The binder covers one edge of a beta sheet in Protein HRI1: the target's N-terminal strand, a neighbouring serine-rich stretch and a tryptophan near the C-terminus.

Target sequence: MSTIKTSVVLEAGPNTDIWKKPPTTNIWTAPISHTSSGLLKNFKSARVTFWADWTERYDQGGLLLVPKRRSSAHVSPPEKWIKTGVEYYLNRPQLSTVSTDRFADWSVAPLTLTENEPEPAKVGGVTIEIAREGDEHGKSFWVYRLVLDANGGVAERIPLREICWVLADEDEAGGEEWLLDVSPLVARPEKNATGSLKVDFKTFEVQWQS

The starting design is a 64-residue minibinder for which no reliable bound arrangement is predicted.

Starting sequence: SDTDKIIEVTEFKDRDGKTAFKLEVIEETTDGGKPSTKRKKVAIFSDEEEMQALLQELQREIQQ

The two are predicted to dock like this:
Amino acid sequence: MSTIKTSVVLEAGPNTDIWKKPPTTNIWTAPISHTSSGLLKNFKSARVTFWADWTERYDQGGLLLVPKRRSSAHVSPPEKWIKTGVEYYLNRPQLSTVSTDRFADWSVAPLTLTENEPEPAKVGGVTIEIAREGDEHGKSFWVYRLVLDANGGVAERIPLREICWVLADEDEAGGEEWLLDVSPLVARPEKNATGSLKVDFKTFEVQWQS
Amino acid sequence: SDTDKIIEVTEFKDRDGKTAFKLEVIEETTDGGKPSTKRKKVAIFSDEEEMQALLQELQREIQQ
Repeated sequence: MSTIKTSVVLEAGPNTDIWKKPPTTNIWTAPISHTSSGLLKNFKSARVTFWADWTERYDQGGLLLVPKRRSSAHVSPPEKWIKTGVEYYLNRPQLSTVSTDRFADWSVAPLTLTENEPEPAKVGGVTIEIAREGDEHGKSFWVYRLVLDANGGVAERIPLREICWVLADEDEAGGEEWLLDVSPLVARPEKNATGSLKVDFKTFEVQWQS
Repeated sequence: SDTDKIIEVTEFKDRDGKTAFKLEVIEETTDGGKPSTKRKKVAIFSDEEEMQALLQELQREIQQ
């Protein structure tokens, strides 16, 4: 098992996003860095703990996951992707997941952790995890919000969304065809913003088996 | 025996107040529940792109 851990502040300027909506919208303008890559079959989990001053409509911070075929890995924009974390929507930060197999499929939930979290904004932040899961029906990715205690241990693991399509073909060519790119997500879609969004990633962590 | 590898990247300010990046590779080996062996290598970068290039190379090596 291998683990990549990163602590960094990342910025996104105005007019940056990742979105795909009929009939013709296909936006891939968010800055991408610190990518951890491997075979999809080897992915175990990714986690971010992060904070930002959320002020502009659709400000985003979290995780970006891009599954792609080795044979077509250079295609841009990617055909399939997942983004999950916090998105500023209706004048408040919300838990947000977008699953894109063909077009974006977006869900939001209230961000309740900040109301219950005992610590200052720079330390506590929001923690999101996406992990490989299995049960009697099969395999998938699950997205969680983690509530951390004062020592950084996991006090609560709140399920947010299951994404099944991502693993459907992972065994193609003996598991050698599908790759996964995992990156911290930052974006500021508002075109008229006067400054950049800064997201403080206290932790960006990716776990790979092998 | 089991070997776990952790690659840690930390952004920090150097003595002159400039942004720098510390890349640490930590290898921990456990042999049937016996005491672990830790090995640690450290590199410091002032250039984020150079740090990311080495990070990508190390990730490929670990996942083969």

All structures and binding effects described here are computed, not measured. Each round mutates the incumbent, the best binder so far.

## Round 1: Gln59

The first mutation is glutamine 59 to glutamate, in the binder's helix, with no dependable starting contacts to compare. It is predicted to improve binding, and this variant becomes the incumbent. Glu59 rests against target Ile4 and Ser36 and hydrogen-bonds to Ser36, Trp208 and the Ser37 backbone. A carboxylate probably suits this cluster of hydrogen-bond donors.

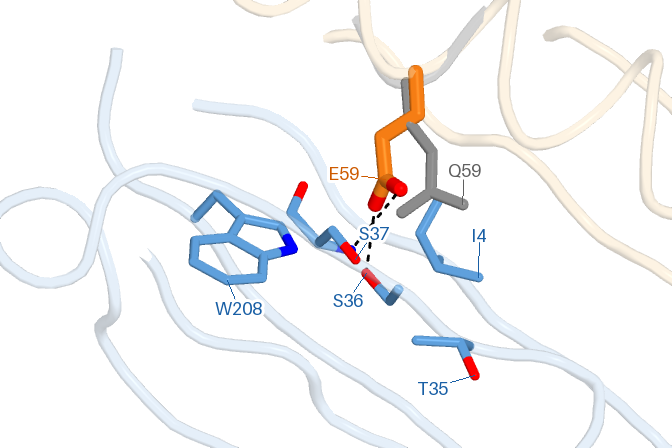
Glutamine 59 (old side chain, gray) to glutamate (new, orange), with target Ile4, Ser36, Ser37 and Trp208 in blue. Throughout, dashed lines are the polar contacts of just the one model drawn; only those that persist from model to model count as bonds in the text.

## Round 2: Lys5 and Glu59

Lysine 5 to leucine accompanies glutamate 59 to asparagine. The lysine's backbone pairs with target Met1 and Thr3, while the glutamate holds the donor cluster. The variant is predicted to bind far more weakly and is dropped. It has no reliable placement; asparagine may be too short for the cluster, though either mutation could be responsible.

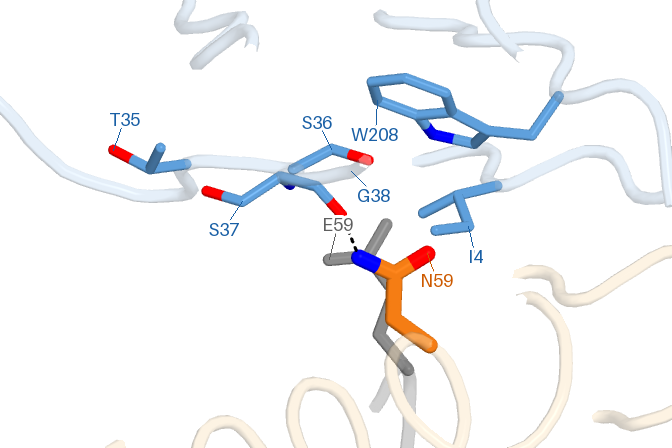
Glutamate 59 to asparagine, beside target Ile4, Ser36, Ser37 and Trp208.

## Round 3: Ile6

Isoleucine 6 to methionine alters a residue of the binder's first strand that leans on target Thr3. This is predicted to impair binding greatly, so isoleucine stays. The bound arrangement becomes uncertain, perhaps because flexible methionine supports a strand less well than isoleucine, which branches at its beta carbon.

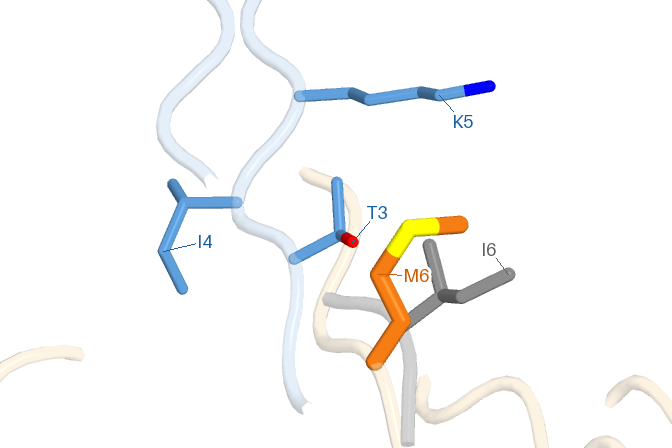
Isoleucine 6 to methionine, overlaid on the incumbent's pose near target Thr3, Ile4 and Lys5.

## Round 4: Asp4 and Glu11

Aspartate 4 to histidine comes with glutamate 11 to glutamine. Asp4 only grazes target Met1; Glu11 pairs backbones with target Ser7, touches Val8 and hydrogen-bonds to the Val9 backbone. The result is expected to be a far stronger binder, and both mutations carry forward.

His4 lies against target Met1 and Ser2 and hydrogen-bonds to Thr3, while Gln11 keeps its predecessor's contacts. Elsewhere, binder Leu55 gains target Ile4, and binder Glu8 eases off target Lys5. Histidine plausibly secures the end of the strand, but neither mutation is tested alone.

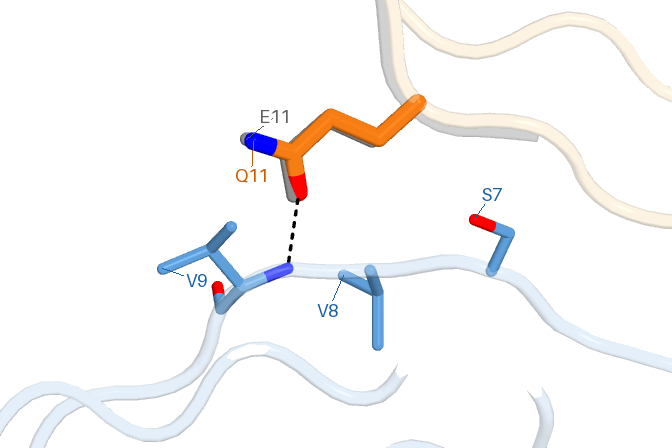
Glutamate 11 to glutamine, with target Ser7, Val8 and Val9.

## Round 5: Phe21 and Glu48

The mutations are phenylalanine 21 to asparagine and glutamate 48 to leucine. Phe21, on the second strand, brushes target Val8; helical Glu48 touches and hydrogen-bonds to target His34. Far inferior by the score, the pair is discarded. No dependable complex emerges. Leucine cannot supply that hydrogen bond, and losing phenylalanine might also loosen the binder's fold.

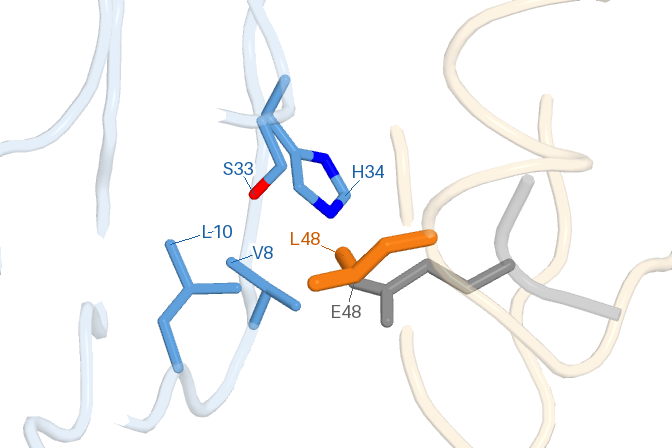
Glutamate 48 to leucine, overlaid on the incumbent's pose near target Ser33 and His34.

## Round 6: His4 and Glu59

Histidine 4 to isoleucine and glutamate 59 to threonine replace side chains that hydrogen-bond to target Thr3 and to Ser36 and Ser37, respectively. The variant is predicted to bind much more weakly, and the incumbent stands. The variant cannot be placed with confidence, possibly because isoleucine has no polar group and threonine lacks glutamate's reach and charge.

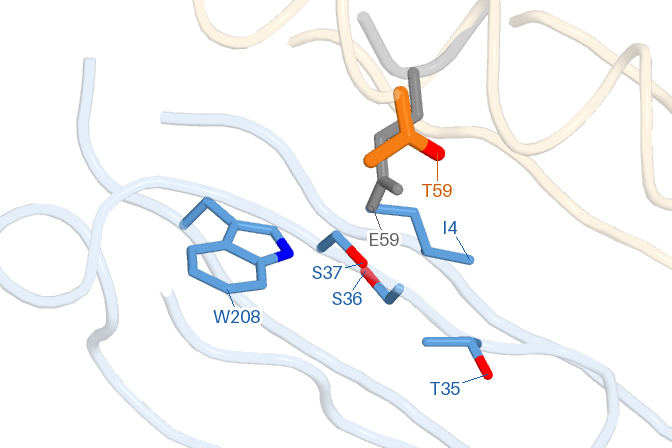
Glutamate 59 to threonine, beside target Ile4, Ser36, Ser37 and Trp208.

## Round 7: Ile7

Isoleucine 7 to leucine changes a residue that pairs backbones with target Thr3 and Lys5 and sits against Ile4. The swap is predicted to impair binding and is not kept. Leucine preserves those contacts, while binder Gln63 gains target Trp208 and binder Gln52 loses target Ser33. The contacts give no clear explanation, though beta branching may matter.

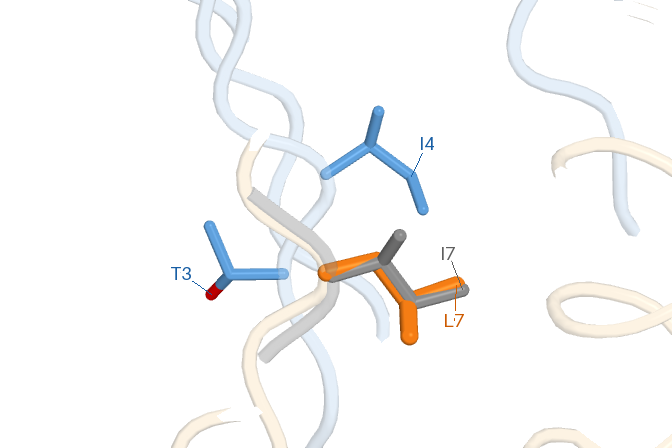
Isoleucine 7 to leucine, with target Thr3 and Ile4.

## Round 8: Arg60 and Gln63

Arginine 60 to alanine joins glutamine 63 to leucine. Arg60 has no lasting target contact, whereas Gln63 hydrogen-bonds to the backbone of target Ser37. This design is expected to be a much weaker binder and is set aside. Ala60 stays out of the interface, Leu63 trades the hydrogen bond for packing against target Ser2 and Trp208, and binder Leu55 loses target Ile4. The trade may be unfavorable, but this round cannot separate the mutations.

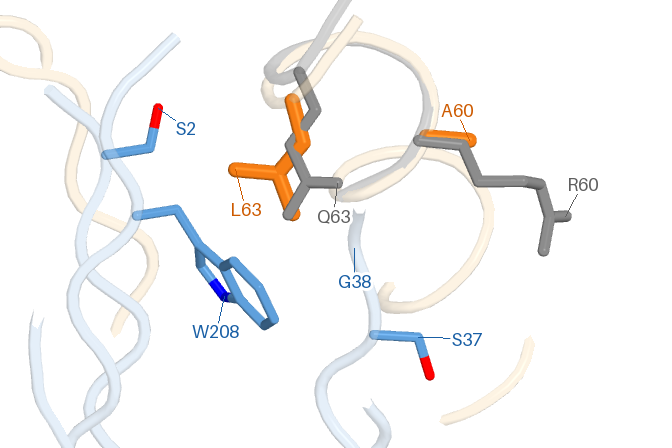
Glutamine 63 to leucine and arginine 60 to alanine, with target Ser2, Ser37 and Trp208.

## Round 9: Lys5 and Val9

Next come lysine 5 to serine and valine 9 to glutamate. The lysine pairs backbones with target Met1 and Thr3; the valine does so with target Lys5 and Ser7 and touches Thr6. Together they are predicted to impair binding severely, and neither is retained. No trustworthy pose remains. A partly buried charge at position 9 is one possible cause.

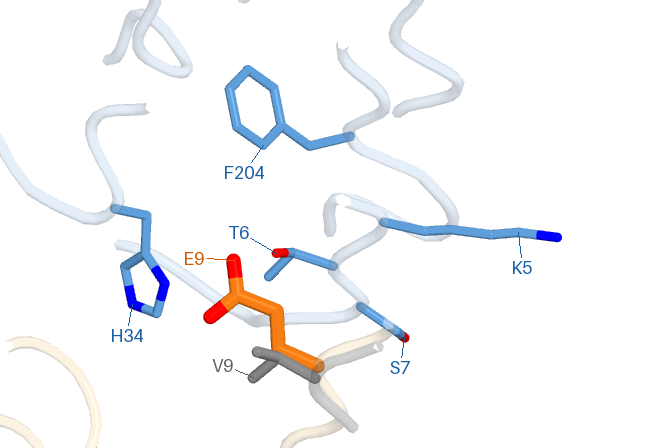
Valine 9 to glutamate, overlaid on the incumbent's pose near target Thr6, His34 and Phe204.

## Round 10: Gln63

Glutamine 63 to leucine now appears alone, again replacing a hydrogen-bond partner of target Ser37. The variant is far inferior by the score, so glutamine remains. Leucine meets target Ser2 and Trp208, but binder Glu48, Gln52 and Leu55 lose their packing against target His34, Ser33 and Ile4. This mutation suffices for a large predicted loss, perhaps by shifting the helix.

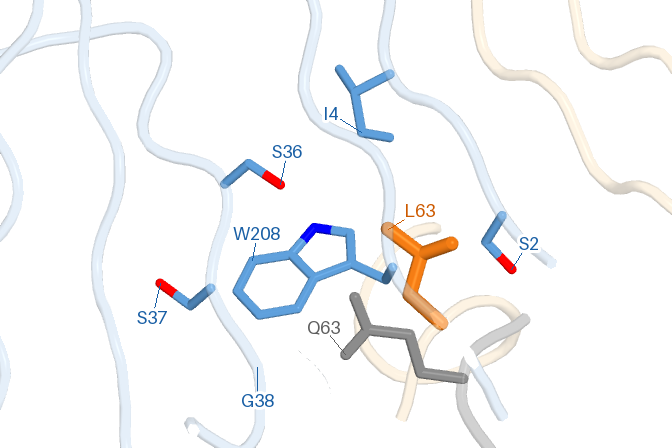
Glutamine 63 to leucine, among target Ser2, Ser37 and Trp208.

## Round 11: Glu8 and Ile62

Glutamate 8 to glutamine is paired with isoleucine 62 to arginine. Glu8 skims target Lys5, and Ile62 rests on target Ser2. Predicted to bind far more weakly, the variant is dropped. Its placement is unresolved; bulky, charged arginine may fit poorly against the target's strand, although the lost glutamate could contribute.

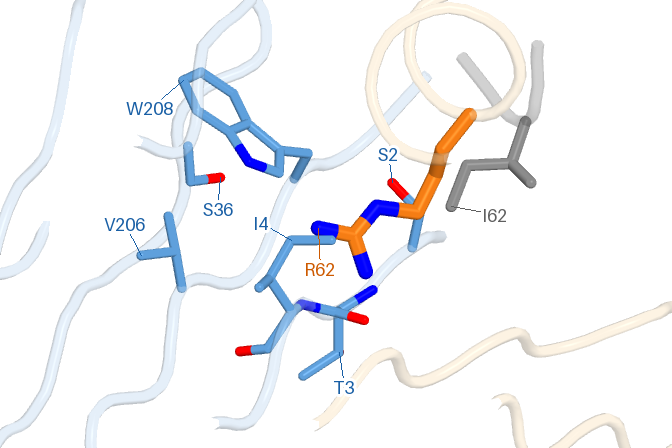
Isoleucine 62 to arginine, overlaid on the incumbent's pose near target Ser2, Ile4 and Trp208.

## Round 12: Glu8 and Ile62 again

The same neighbours of target Lys5 and Ser2 change differently: glutamate 8 to leucine and isoleucine 62 to valine. A much weaker binder is expected, and the incumbent holds. Leu8 packs against target Lys5, Val62 still reaches Ser2, and binder Gln63 gains target Trp208. However, binder Ile6 and Leu55 lose target Thr3 and Ile4. Those losses, or removing a negative charge near the target's lysine, may outweigh the gains.

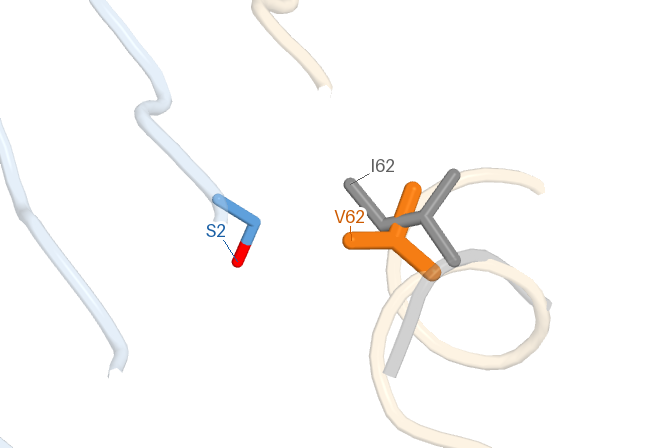
Isoleucine 62 to valine, beside target Ser2.

## Round 13: Gln11

Glutamine 11 to valine replaces the residue that engages target Ser7, Val8 and Val9. It is predicted to impair binding greatly and is rejected. No convincing complex is found. Valine generally favors strands, so the likelier problem is the loss of a long polar side chain able to bond to the target's backbone.

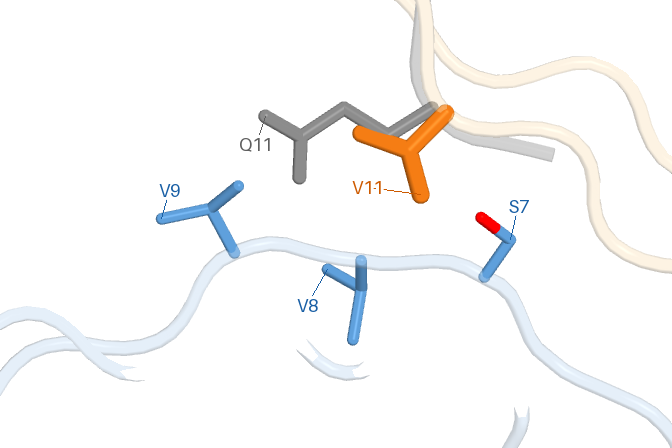
Glutamine 11 to valine, overlaid on the incumbent's pose with target Ser7, Val8 and Val9.

## Round 14: Ile6 and Val9

Isoleucine 6 to leucine and valine 9 to asparagine alter side chains lying on target Thr3 and Thr6. By the score the variant is far inferior, and it goes no further. Both contacts survive, and Asn9 adds a hydrogen bond to target His34. Yet binder His4, Gln52 and Leu55 lose packing against target Ser2, Ser33 and Ile4. Removing two beta-branched residues may unsettle the wider interface.

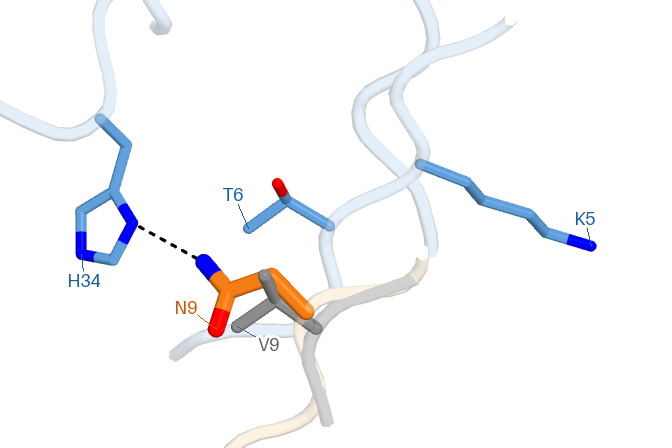
Valine 9 to asparagine, with target Lys5, Thr6 and His34.

## Round 15: Leu55 and Gln56

Leucine 55 to phenylalanine comes with glutamine 56 to lysine. Leu55 sits against target Ile4, and Gln56 only just reaches target Thr35. The variant is predicted to bind more tightly and becomes the incumbent.

Phe55 keeps the Ile4 contact, while Lys56 has no persistent target partner. Binder Glu8 regains target Lys5, and binder Gln52 loses its packing against target Ser33 and its hydrogen bond to the His34 backbone. The larger ring may cover Ile4 better, but the lysine's contribution cannot be separated.

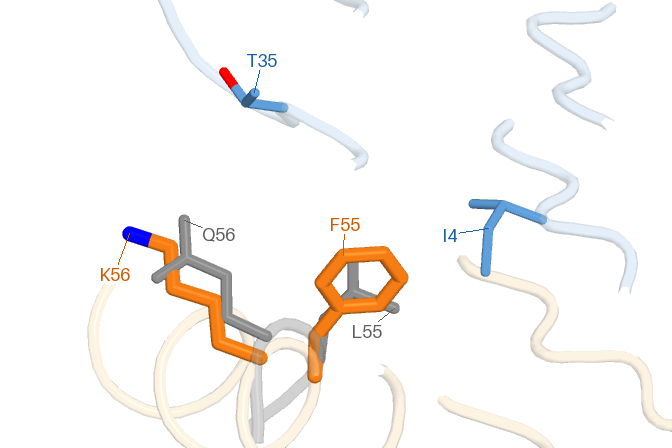
Leucine 55 to phenylalanine and glutamine 56 to lysine, with target Ile4 and Thr35.

## Round 16: Ile6 and Phe21

Isoleucine 6 to valine is combined with phenylalanine 21 to asparagine. Ile6 contacts target Thr3, and Phe21 lightly touches target Val8. The pair is predicted to impair binding and is not adopted. Val6 touches target Thr3 and Lys5, while Asn21 makes no stable contact. Since valine preserves beta branching, the cost may lie in its smaller size or in the missing aromatic ring.

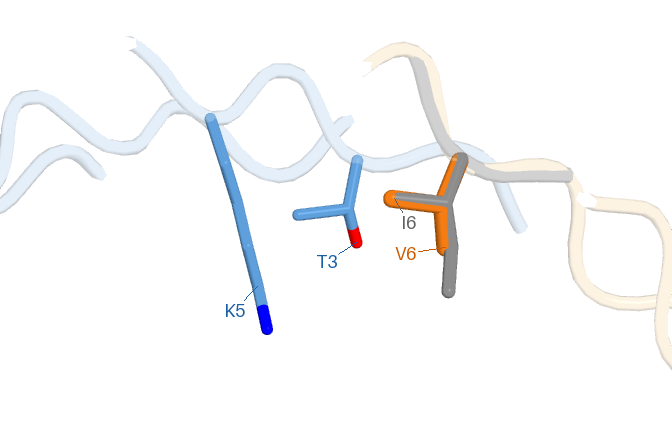
Isoleucine 6 to valine, with target Thr3 and Lys5.

## What this target wants

The best design is the incumbent from round 15, carrying His4, Gln11, Phe55, Lys56 and Glu59. It has a confidently modelled interface and is predicted to bind far more tightly than the start.

Final sequence: SDTHKIIEVTQFKDRDGKTAFKLEVIEETTDGGKPSTKRKKVAIFSDEEEMQALFKELEREIQQ

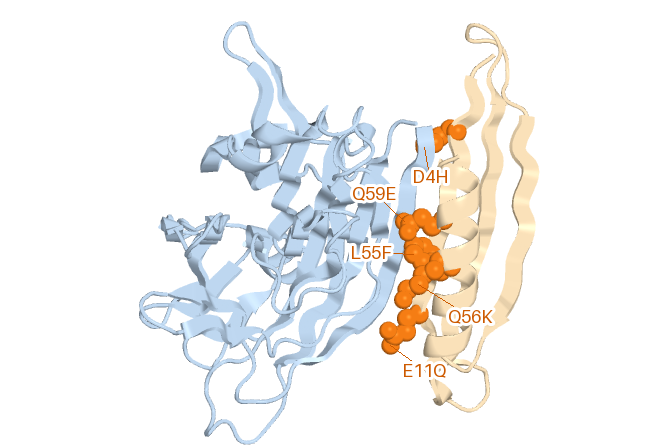
The final complex, with the target pale blue, the binder pale orange and side chains that differ from the start as orange spheres.

The predictions favor a binder strand that extends the target's sheet through backbone hydrogen bonds at binder positions 5, 7, 9 and 11. They prefer beta-branched, hydrophobic Ile6, Ile7 and Val9 in its middle, with polar His4 and Gln11 at its ends.

On the binder's helix, they favor hydrophobic Phe55 and Ile62 over target Ile4 and Ser2, alongside long polar side chains: Glu48 for target His34, Glu59 for target Ser36 and Ser37, and Gln63 for the Ser37 backbone. Several of these preferences rest on paired mutations and remain tentative.

The predictions argue against removing beta branching from the strand, putting charge at binder positions 9 or 62, shortening Glu59, or replacing hydrogen-bonding side chains with hydrophobic ones, even where the replacement gains packing.